Antibody edits at the interface with a SHOCT domain protein

The starting design was an antibody Fv modelled against helices of a SHOCT domain-containing protein from Sphingobacteriaceae, with both its heavy chain (HC) and light chain (LC) in contact. All structures and outcomes here were predicted by computer, not measured.

Target: MDRILFPRSNFDDLRNCPIDKLEEDISRTSIRLKLQGNLATDHDRERYKQELDKLSVFKYISQLRKGKLSYEDFNQKVELTS

Starting design: VH: QVQLVQSGAEVKKPGSSVKVSCKASGGNFRRLDISWVRQAPGQGLEWMGWILPGYGYPNYAQKFQGRVIITADESSNTAYMELNSLKSEDTAVYYCAKEIQEYFDDIVFLFVYAFDIWGQGTMVTVSS VL: DIVLTQTPLSLPVSLGDQASISCRSSQSLLISEDNTYLHWYLQKPGQSPKLLIYKVSNRASGVPDRFSGSGSGTDFTLKISRVEAEDLGVYFCSQGLYGNYITFGAGTKLELK

Computed backbone of the complex, before any changes:
């Protein structure tokens, strides 16, 4: 299954925070991905992939909050964990 | 609607330096990411590095590390590439190019390392 | 060091032909299904390169729908359904896996028979 695993507590926090904080988190994460250096090791590449997944979840949460994504569609992309 | 206009052709001697300018118009300079790419006569494309003008933080290709300096001046909406210790194999057309950015709503979401807007190119000839 | 190998290096066509250009990567470019940083450019004589396709299959603004891109992993293809005179020139693929150093293929010259 290709769903991204994401902690429920983090989801709840991001669902309830001021929207401009979530948007700043998206922006900051995007910049961090751009500024990463040489990704020569498996560890660095795995970290890059984890950050890219996190960026995607931030986008999906923002879409949920703005009514641009249904909760059913969100659950097809993300699995919330305890 | 972004346009990139570069400085004119240059003829240089080995051992000297060249500084090429790239003036941006028609967009928000701070939001652009500007790369420099060169093409030797009859050859392919070679990426040299990039800068995010809003951050002033360049990243260089390993081949050029130590010889290239990429900067940006927000007051003039101009990016610069300086190449030092020139050799004959540095003879090439030098391009600046803007990276396409994927947006989510009005927020930059992802940098994808593709160049959608290119300057006209600057021929730099290195000869004795 | 990711090497992109394009085939053929020269592709003679008649106007109206379908054309197909291959780009093969020395390593898999797969990060995720939506994020494969493989792109295509056209450079006409005396001009700067122009972006045609980004992230395998997305057409850049203003690019006609006769251009399409496909592929995954190590093997990628650019197709032109009906070649027009304005399509002649040199086609390059490029990559930016994991945001590492960008590299380009050597090019494929699309030219009249």

Numbering runs sequentially along each chain, and residues without an HC or LC label belong to the target. HC CDR2 covered Ile31, Lys34 and Leu35. HC CDR3 lay along the helix from Glu23 to Lys34 and reached across to Lys59 and Lys66, while the LC loops gathered around Tyr48. Each design was built on, and compared with, the best so far, called the reference.

1. The design bearing HC phenylalanine 111 to threonine was predicted to engage the target far less tightly than the reference. The ring had rested against Ser30, Ile31 and Lys34, and threonine gave no reliable placement of the antibody, so Phe stayed.

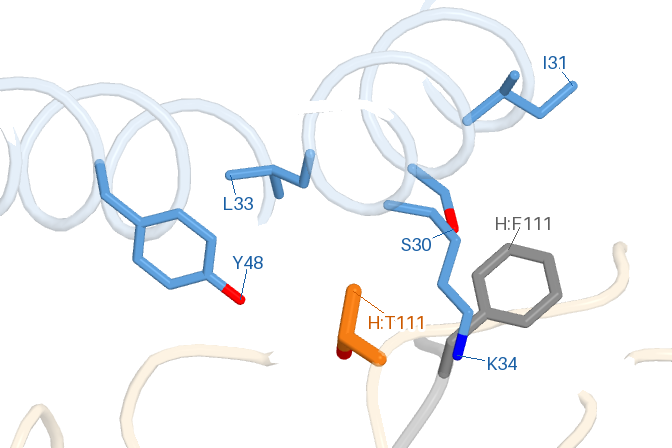
HC phenylalanine 111 to threonine near Ser30, Ile31 and Lys34, with the old side chain gray, the new one orange and target residues blue. In every panel, a dashed line is a polar contact in that particular model; only those that persist from model to model count as bonds in the text.

2. With HC phenylalanine 109 to isoleucine, LC leucine 30 to aspartate and LC glycine 96 to lysine, the complex was predicted to form more readily. HC Ile109 gave up the ring's contacts with Leu55 and Lys59 but kept the backbone hydrogen bond to Ser30. LC Lys96 reached Tyr48 with a new hydrogen bond, while LC position 30 made no consistent contact either way. The pose also shifted, and no single edit could be credited. All three entered the reference.

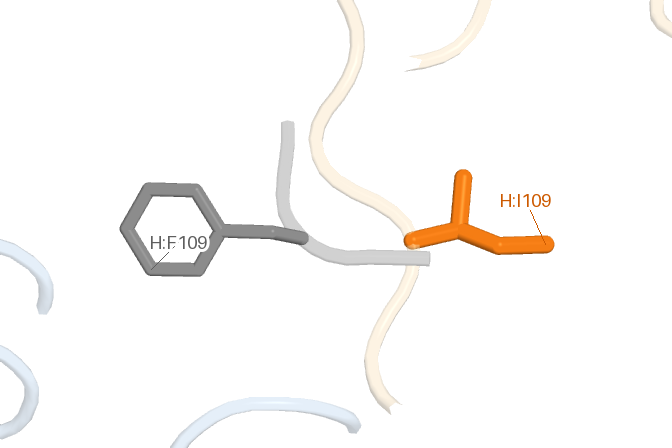
HC phenylalanine 109 to isoleucine, with the old binder overlaid on the new pose and no target residue near enough to draw.

3. Changing LC asparagine 100 to phenylalanine seemed to hurt predicted binding. Asparagine had hydrogen-bonded to the backbone of Lys34 and Gln36, which a phenyl ring cannot do. The ring met Arg45 instead, and LC Lys96 lost its bond to Tyr48. These polar losses probably outweighed the new contact, and Asn stayed.

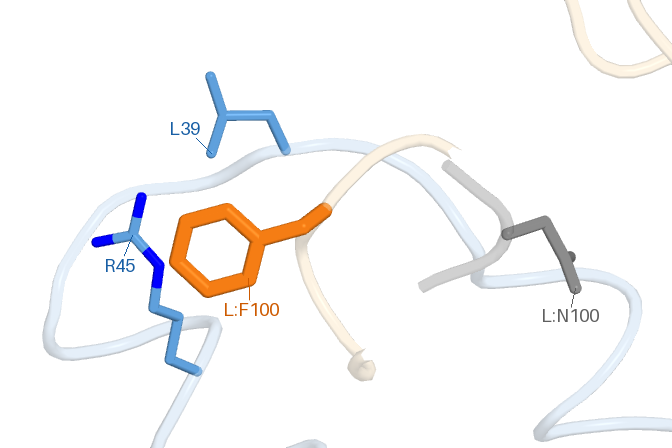
LC asparagine 100 to phenylalanine near Leu39 and Arg45, with the old binder overlaid on the new pose.

4. The predicted consequence of LC isoleucine 31 to leucine and LC glutamate 33 to isoleucine was stronger binding. LC Leu31 kept the contacts with Tyr48, Lys49 and Leu52. LC Ile33 traded a salt bridge with Lys77 for nonpolar contact with Met1 and Lys77. Meanwhile LC Asp34 took over the bridge and LC Ser32 gained a hydrogen bond to Asp53, so the loop as a whole may have fitted better. Both edits were kept.

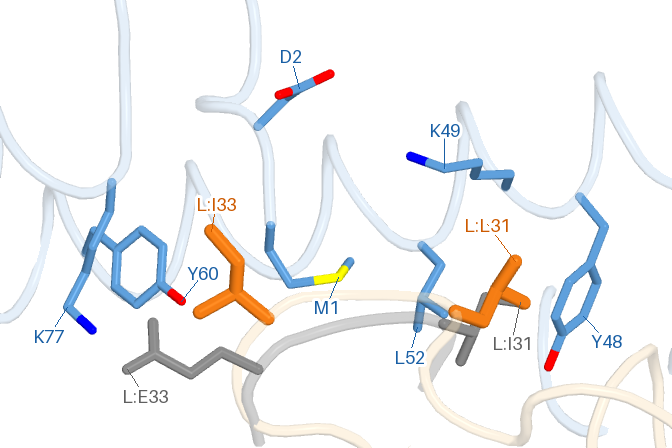
LC isoleucine 31 to leucine and glutamate 33 to isoleucine, with Met1, Tyr48, Lys49, Leu52 and Lys77.

5. With HC phenylalanine 104 to tyrosine, LC glutamine 27 to tyrosine and LC aspartate 30 to valine present, the modelled hold loosened sharply. HC Tyr104 hydrogen-bonded to the Gln63 backbone but left Ile26. LC Tyr27 lost a faint contact with Arg45, and LC Val30 settled against Met1. These modest changes did not explain so large a drop, and none of the edits was kept.

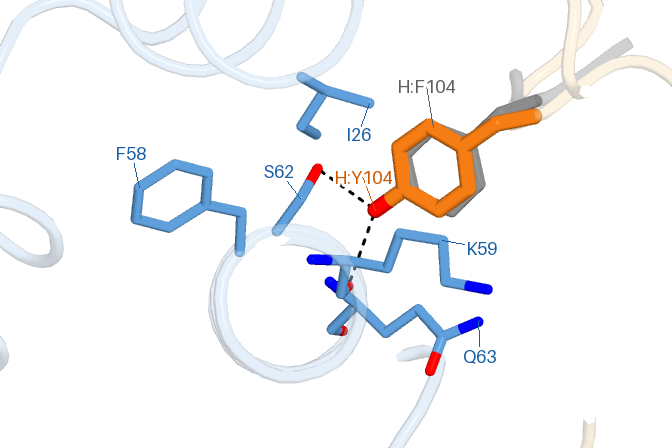
HC phenylalanine 104 to tyrosine beside Ile26, Lys59, Ser62 and Gln63.

6. The design bearing HC valine 108 to glutamine was expected to engage the target less tightly. Valine had nestled against Ile26 and Ser27, whereas glutamine only grazed Ser30. A longer, polar side chain apparently suited this patch less well, so Val remained.

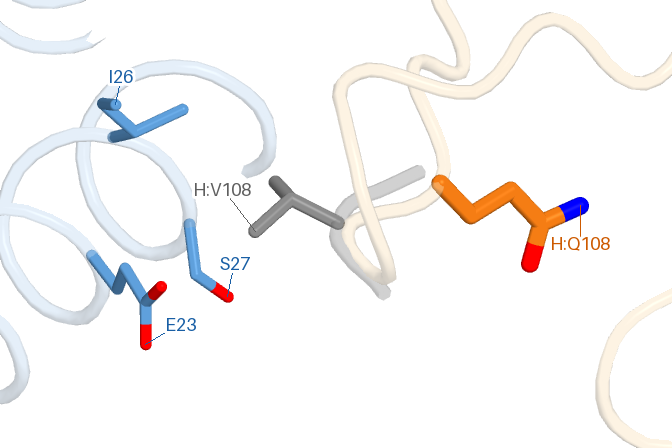
HC valine 108 to glutamine near Glu23, Ile26 and Ser27.

7. After HC tyrosine 55 to valine, HC phenylalanine 104 to aspartate and HC phenylalanine 111 to aspartate, the complex was predicted to form about as readily as before. HC Val55 touched Leu35 in place of Ile31. HC Asp104 hydrogen-bonded to Ser62 and paired with Lys66, while HC Asp111 left the ring's site for Leu55 and a salt bridge with Lys59. Charge pairing may have offset the lost aromatic contacts. The reference was unchanged.

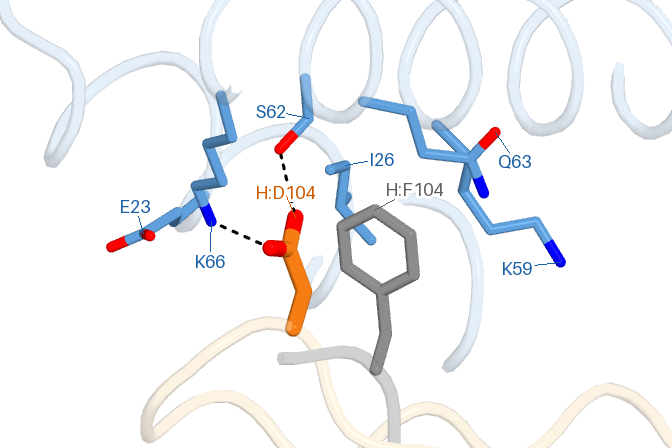
HC phenylalanine 104 to aspartate among Ile26, Lys59, Ser62 and Lys66.

8. Changing HC phenylalanine 104 to valine seemed to help predicted binding. The ring had spanned Ile26, Lys59, Ser62 and Gln63, and valine kept only Ile26. However, HC Leu110 gained contact with Leu55, and HC Tyr57 with Leu35. The smaller side chain may have let the surrounding loops settle better. This became the reference.

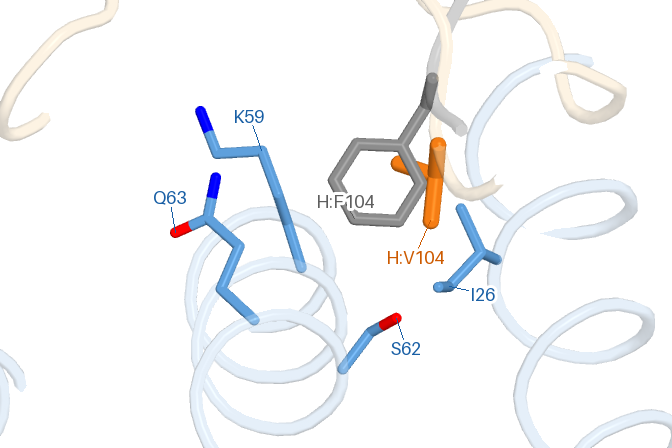
HC phenylalanine 104 to valine beside Ile26, Lys59, Ser62 and Gln63.

9. The computed consequence of LC aspartate 34 to threonine was weaker binding. Aspartate had hydrogen-bonded to Tyr60 and formed a salt bridge with Lys77. Neutral threonine offered only a hydrogen bond to Ser56, apparently a poor substitute, and Asp stayed.

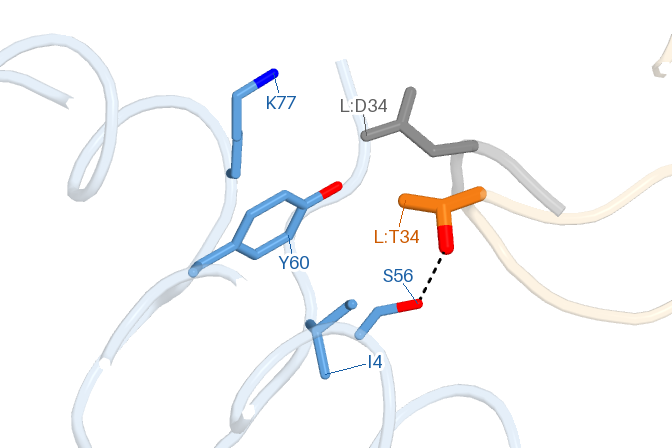
LC aspartate 34 to threonine near Ser56, Tyr60 and Lys77.

10. With HC tyrosine 57 to tryptophan, the predicted hold stayed about the same. Tyrosine had leaned on Leu35, which the larger ring only brushed. The extra bulk brought no evident benefit and was not carried forward.

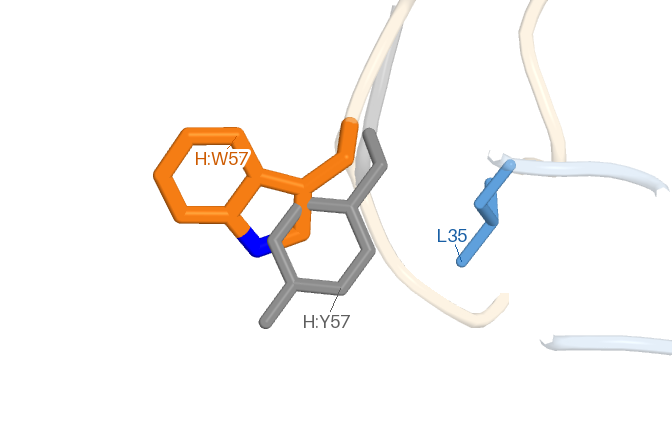
HC tyrosine 57 to tryptophan next to Leu35.

11. The design bearing HC aspartate 33 to isoleucine, HC glutamate 99 to tryptophan and HC phenylalanine 111 to lysine was predicted to engage far less tightly. Both acids had formed salt bridges with Lys34, and the ring had lain against it. No dependable pose emerged, plausibly because that lysine lost its partners and faced a like charge, though the edits' shares could not be separated. All were dropped.

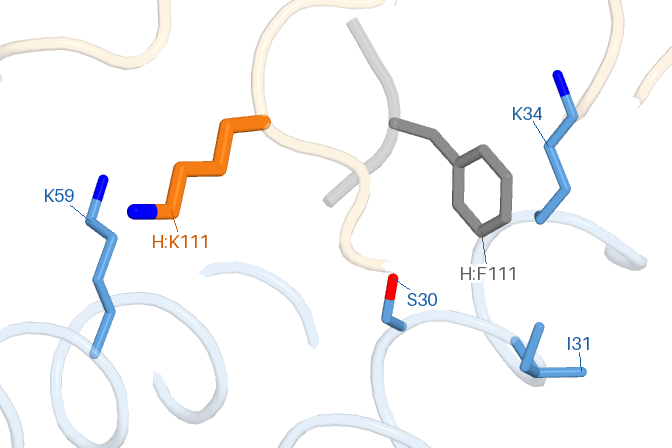
HC phenylalanine 111 to lysine, overlaid on the earlier design's pose, with Ser30, Ile31, Lys34 and Lys59.

12. Given LC aspartate 34 to glycine and LC lysine 96 to glycine, the complex was expected to form much less readily. LC Gly34 lost the bridge to Lys77 and scarcely reached Tyr60, while LC Gly96 lost the bond to Tyr48. Removing polar anchors from two loops at once probably explained the large drop, and neither edit was kept.

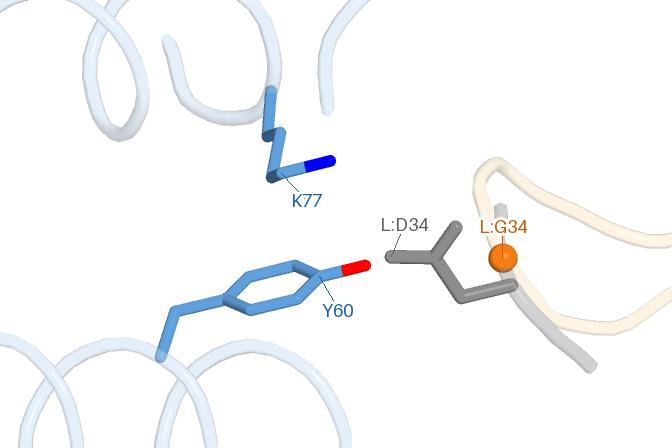
LC aspartate 34 to glycine near Tyr60 and Lys77.

13. Changing LC aspartate 34 to serine seemed to hurt modelled binding. Serine made only glancing contact with Ile4, Asp53, Ser56 and Tyr60. As with threonine, a hydroxyl apparently could not replace a carboxylate that served both Tyr60 and Lys77. Asp remained.

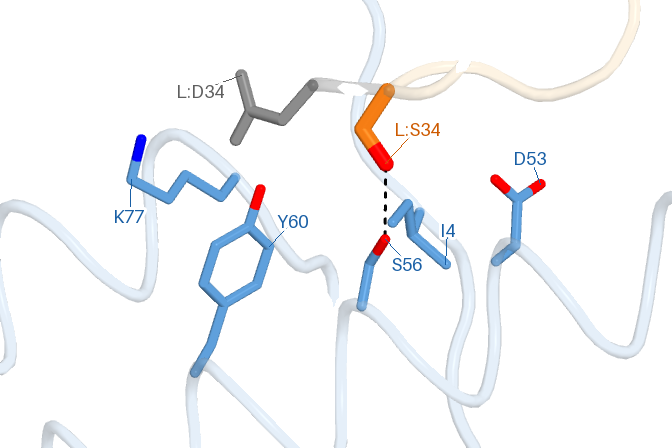
LC aspartate 34 to serine among Ile4, Asp53, Ser56, Tyr60 and Lys77.

14. The predicted consequence of HC isoleucine 109 to glutamine, LC leucine 31 to valine and LC aspartate 34 to phenylalanine was much weaker binding. HC Gln109 retained the backbone bond to Ser30, and LC Val31 kept Tyr48 while swapping Lys49 for Leu52. LC Phe34 lay against Ile4, Tyr60 and Lys77 without the aspartate's polar bonds. That loss likely contributed, although the other edits may have too. The reference stood.

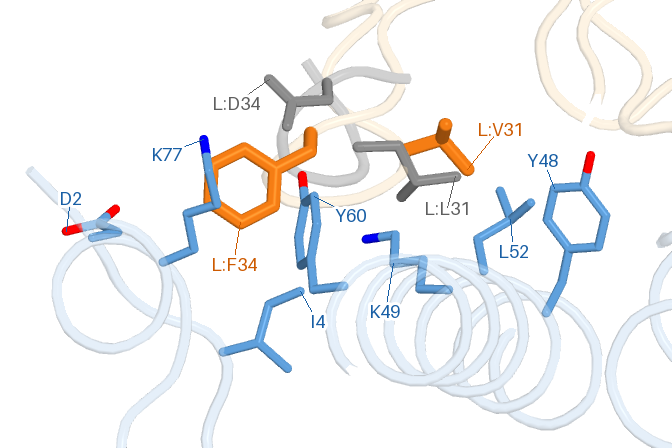
LC aspartate 34 to phenylalanine and leucine 31 to valine, with Ile4, Tyr48, Lys49, Leu52, Tyr60 and Lys77.

15. With HC leucine 52 to isoleucine and LC tyrosine 98 to phenylalanine, the computed hold was roughly unchanged. HC Ile52 kept Lys34 but lost Leu35. LC Phe98 kept Leu39 and Arg45 and added Tyr48, suggesting that the ring mattered more than its hydroxyl. Neither edit was adopted.

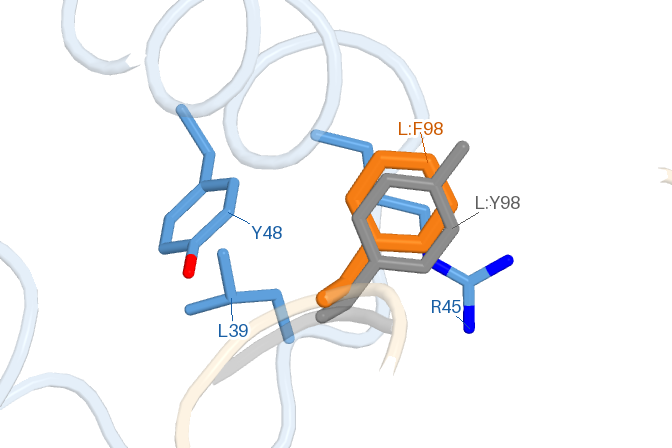
LC tyrosine 98 to phenylalanine beside Leu39, Arg45 and Tyr48.

16. The design bearing HC phenylalanine 111 to glycine was predicted to engage the target less tightly. Glycine left Ser30 and Ile31 and only skimmed Lys34, pointing to the value of the ring's packing, so Phe stayed. The contacts did not explain why threonine had fared worse still on the starting design.

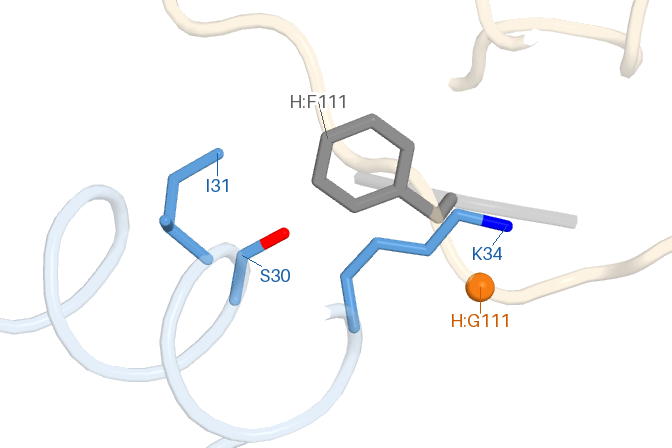
HC phenylalanine 111 to glycine near Ser30, Ile31 and Lys34.

Design 8 was the best overall, with a confidently modelled interface and far better predicted binding than the start. It carried HC Val104 and Ile109, together with LC Asp30, Leu31, Ile33 and Lys96.

Final design: VH: QVQLVQSGAEVKKPGSSVKVSCKASGGNFRRLDISWVRQAPGQGLEWMGWILPGYGYPNYAQKFQGRVIITADESSNTAYMELNSLKSEDTAVYYCAKEIQEYVDDIVILFVYAFDIWGQGTMVTVSS VL: DIVLTQTPLSLPVSLGDQASISCRSSQSLDLSIDNTYLHWYLQKPGQSPKLLIYKVSNRASGVPDRFSGSGSGTDFTLKISRVEAEDLGVYFCSQKLYGNYITFGAGTKLELK

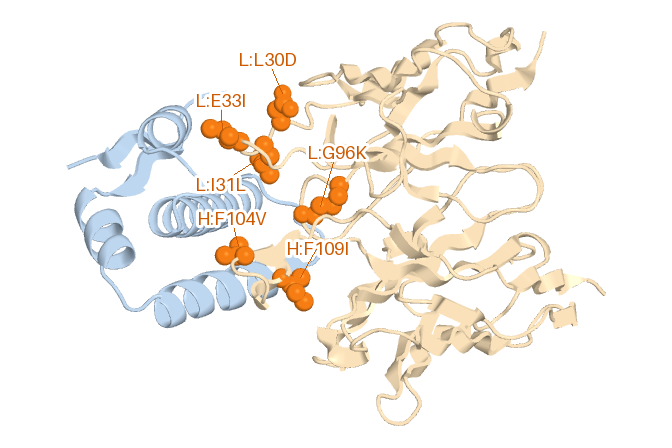
The whole final complex, with the target pale blue, the binder pale orange and side chains that differ from the start as orange spheres.

The predictions favored surrounding Lys34 with acids at HC 33 and 99 and an aromatic ring at HC 111. Near Ile26, they favored compact nonpolar side chains at HC 104 and 108, while the bond from HC 109 to Ser30 needed only backbone. On the LC side, they favored aspartate at 34 for Tyr60 and Lys77, asparagine at 100 by the Gln36 backbone, and a ring at 98. Lysine at LC 96 and aliphatic residues at LC 31 and 33 also fitted, though each arrived alongside other edits.

The changes to avoid were neutralizing LC Asp34, stripping Lys34 of its partners, shrinking HC Phe111 without compensation, and putting glutamine at HC 108 or phenylalanine at LC 100. Larger side chains were no sure route to better predicted binding.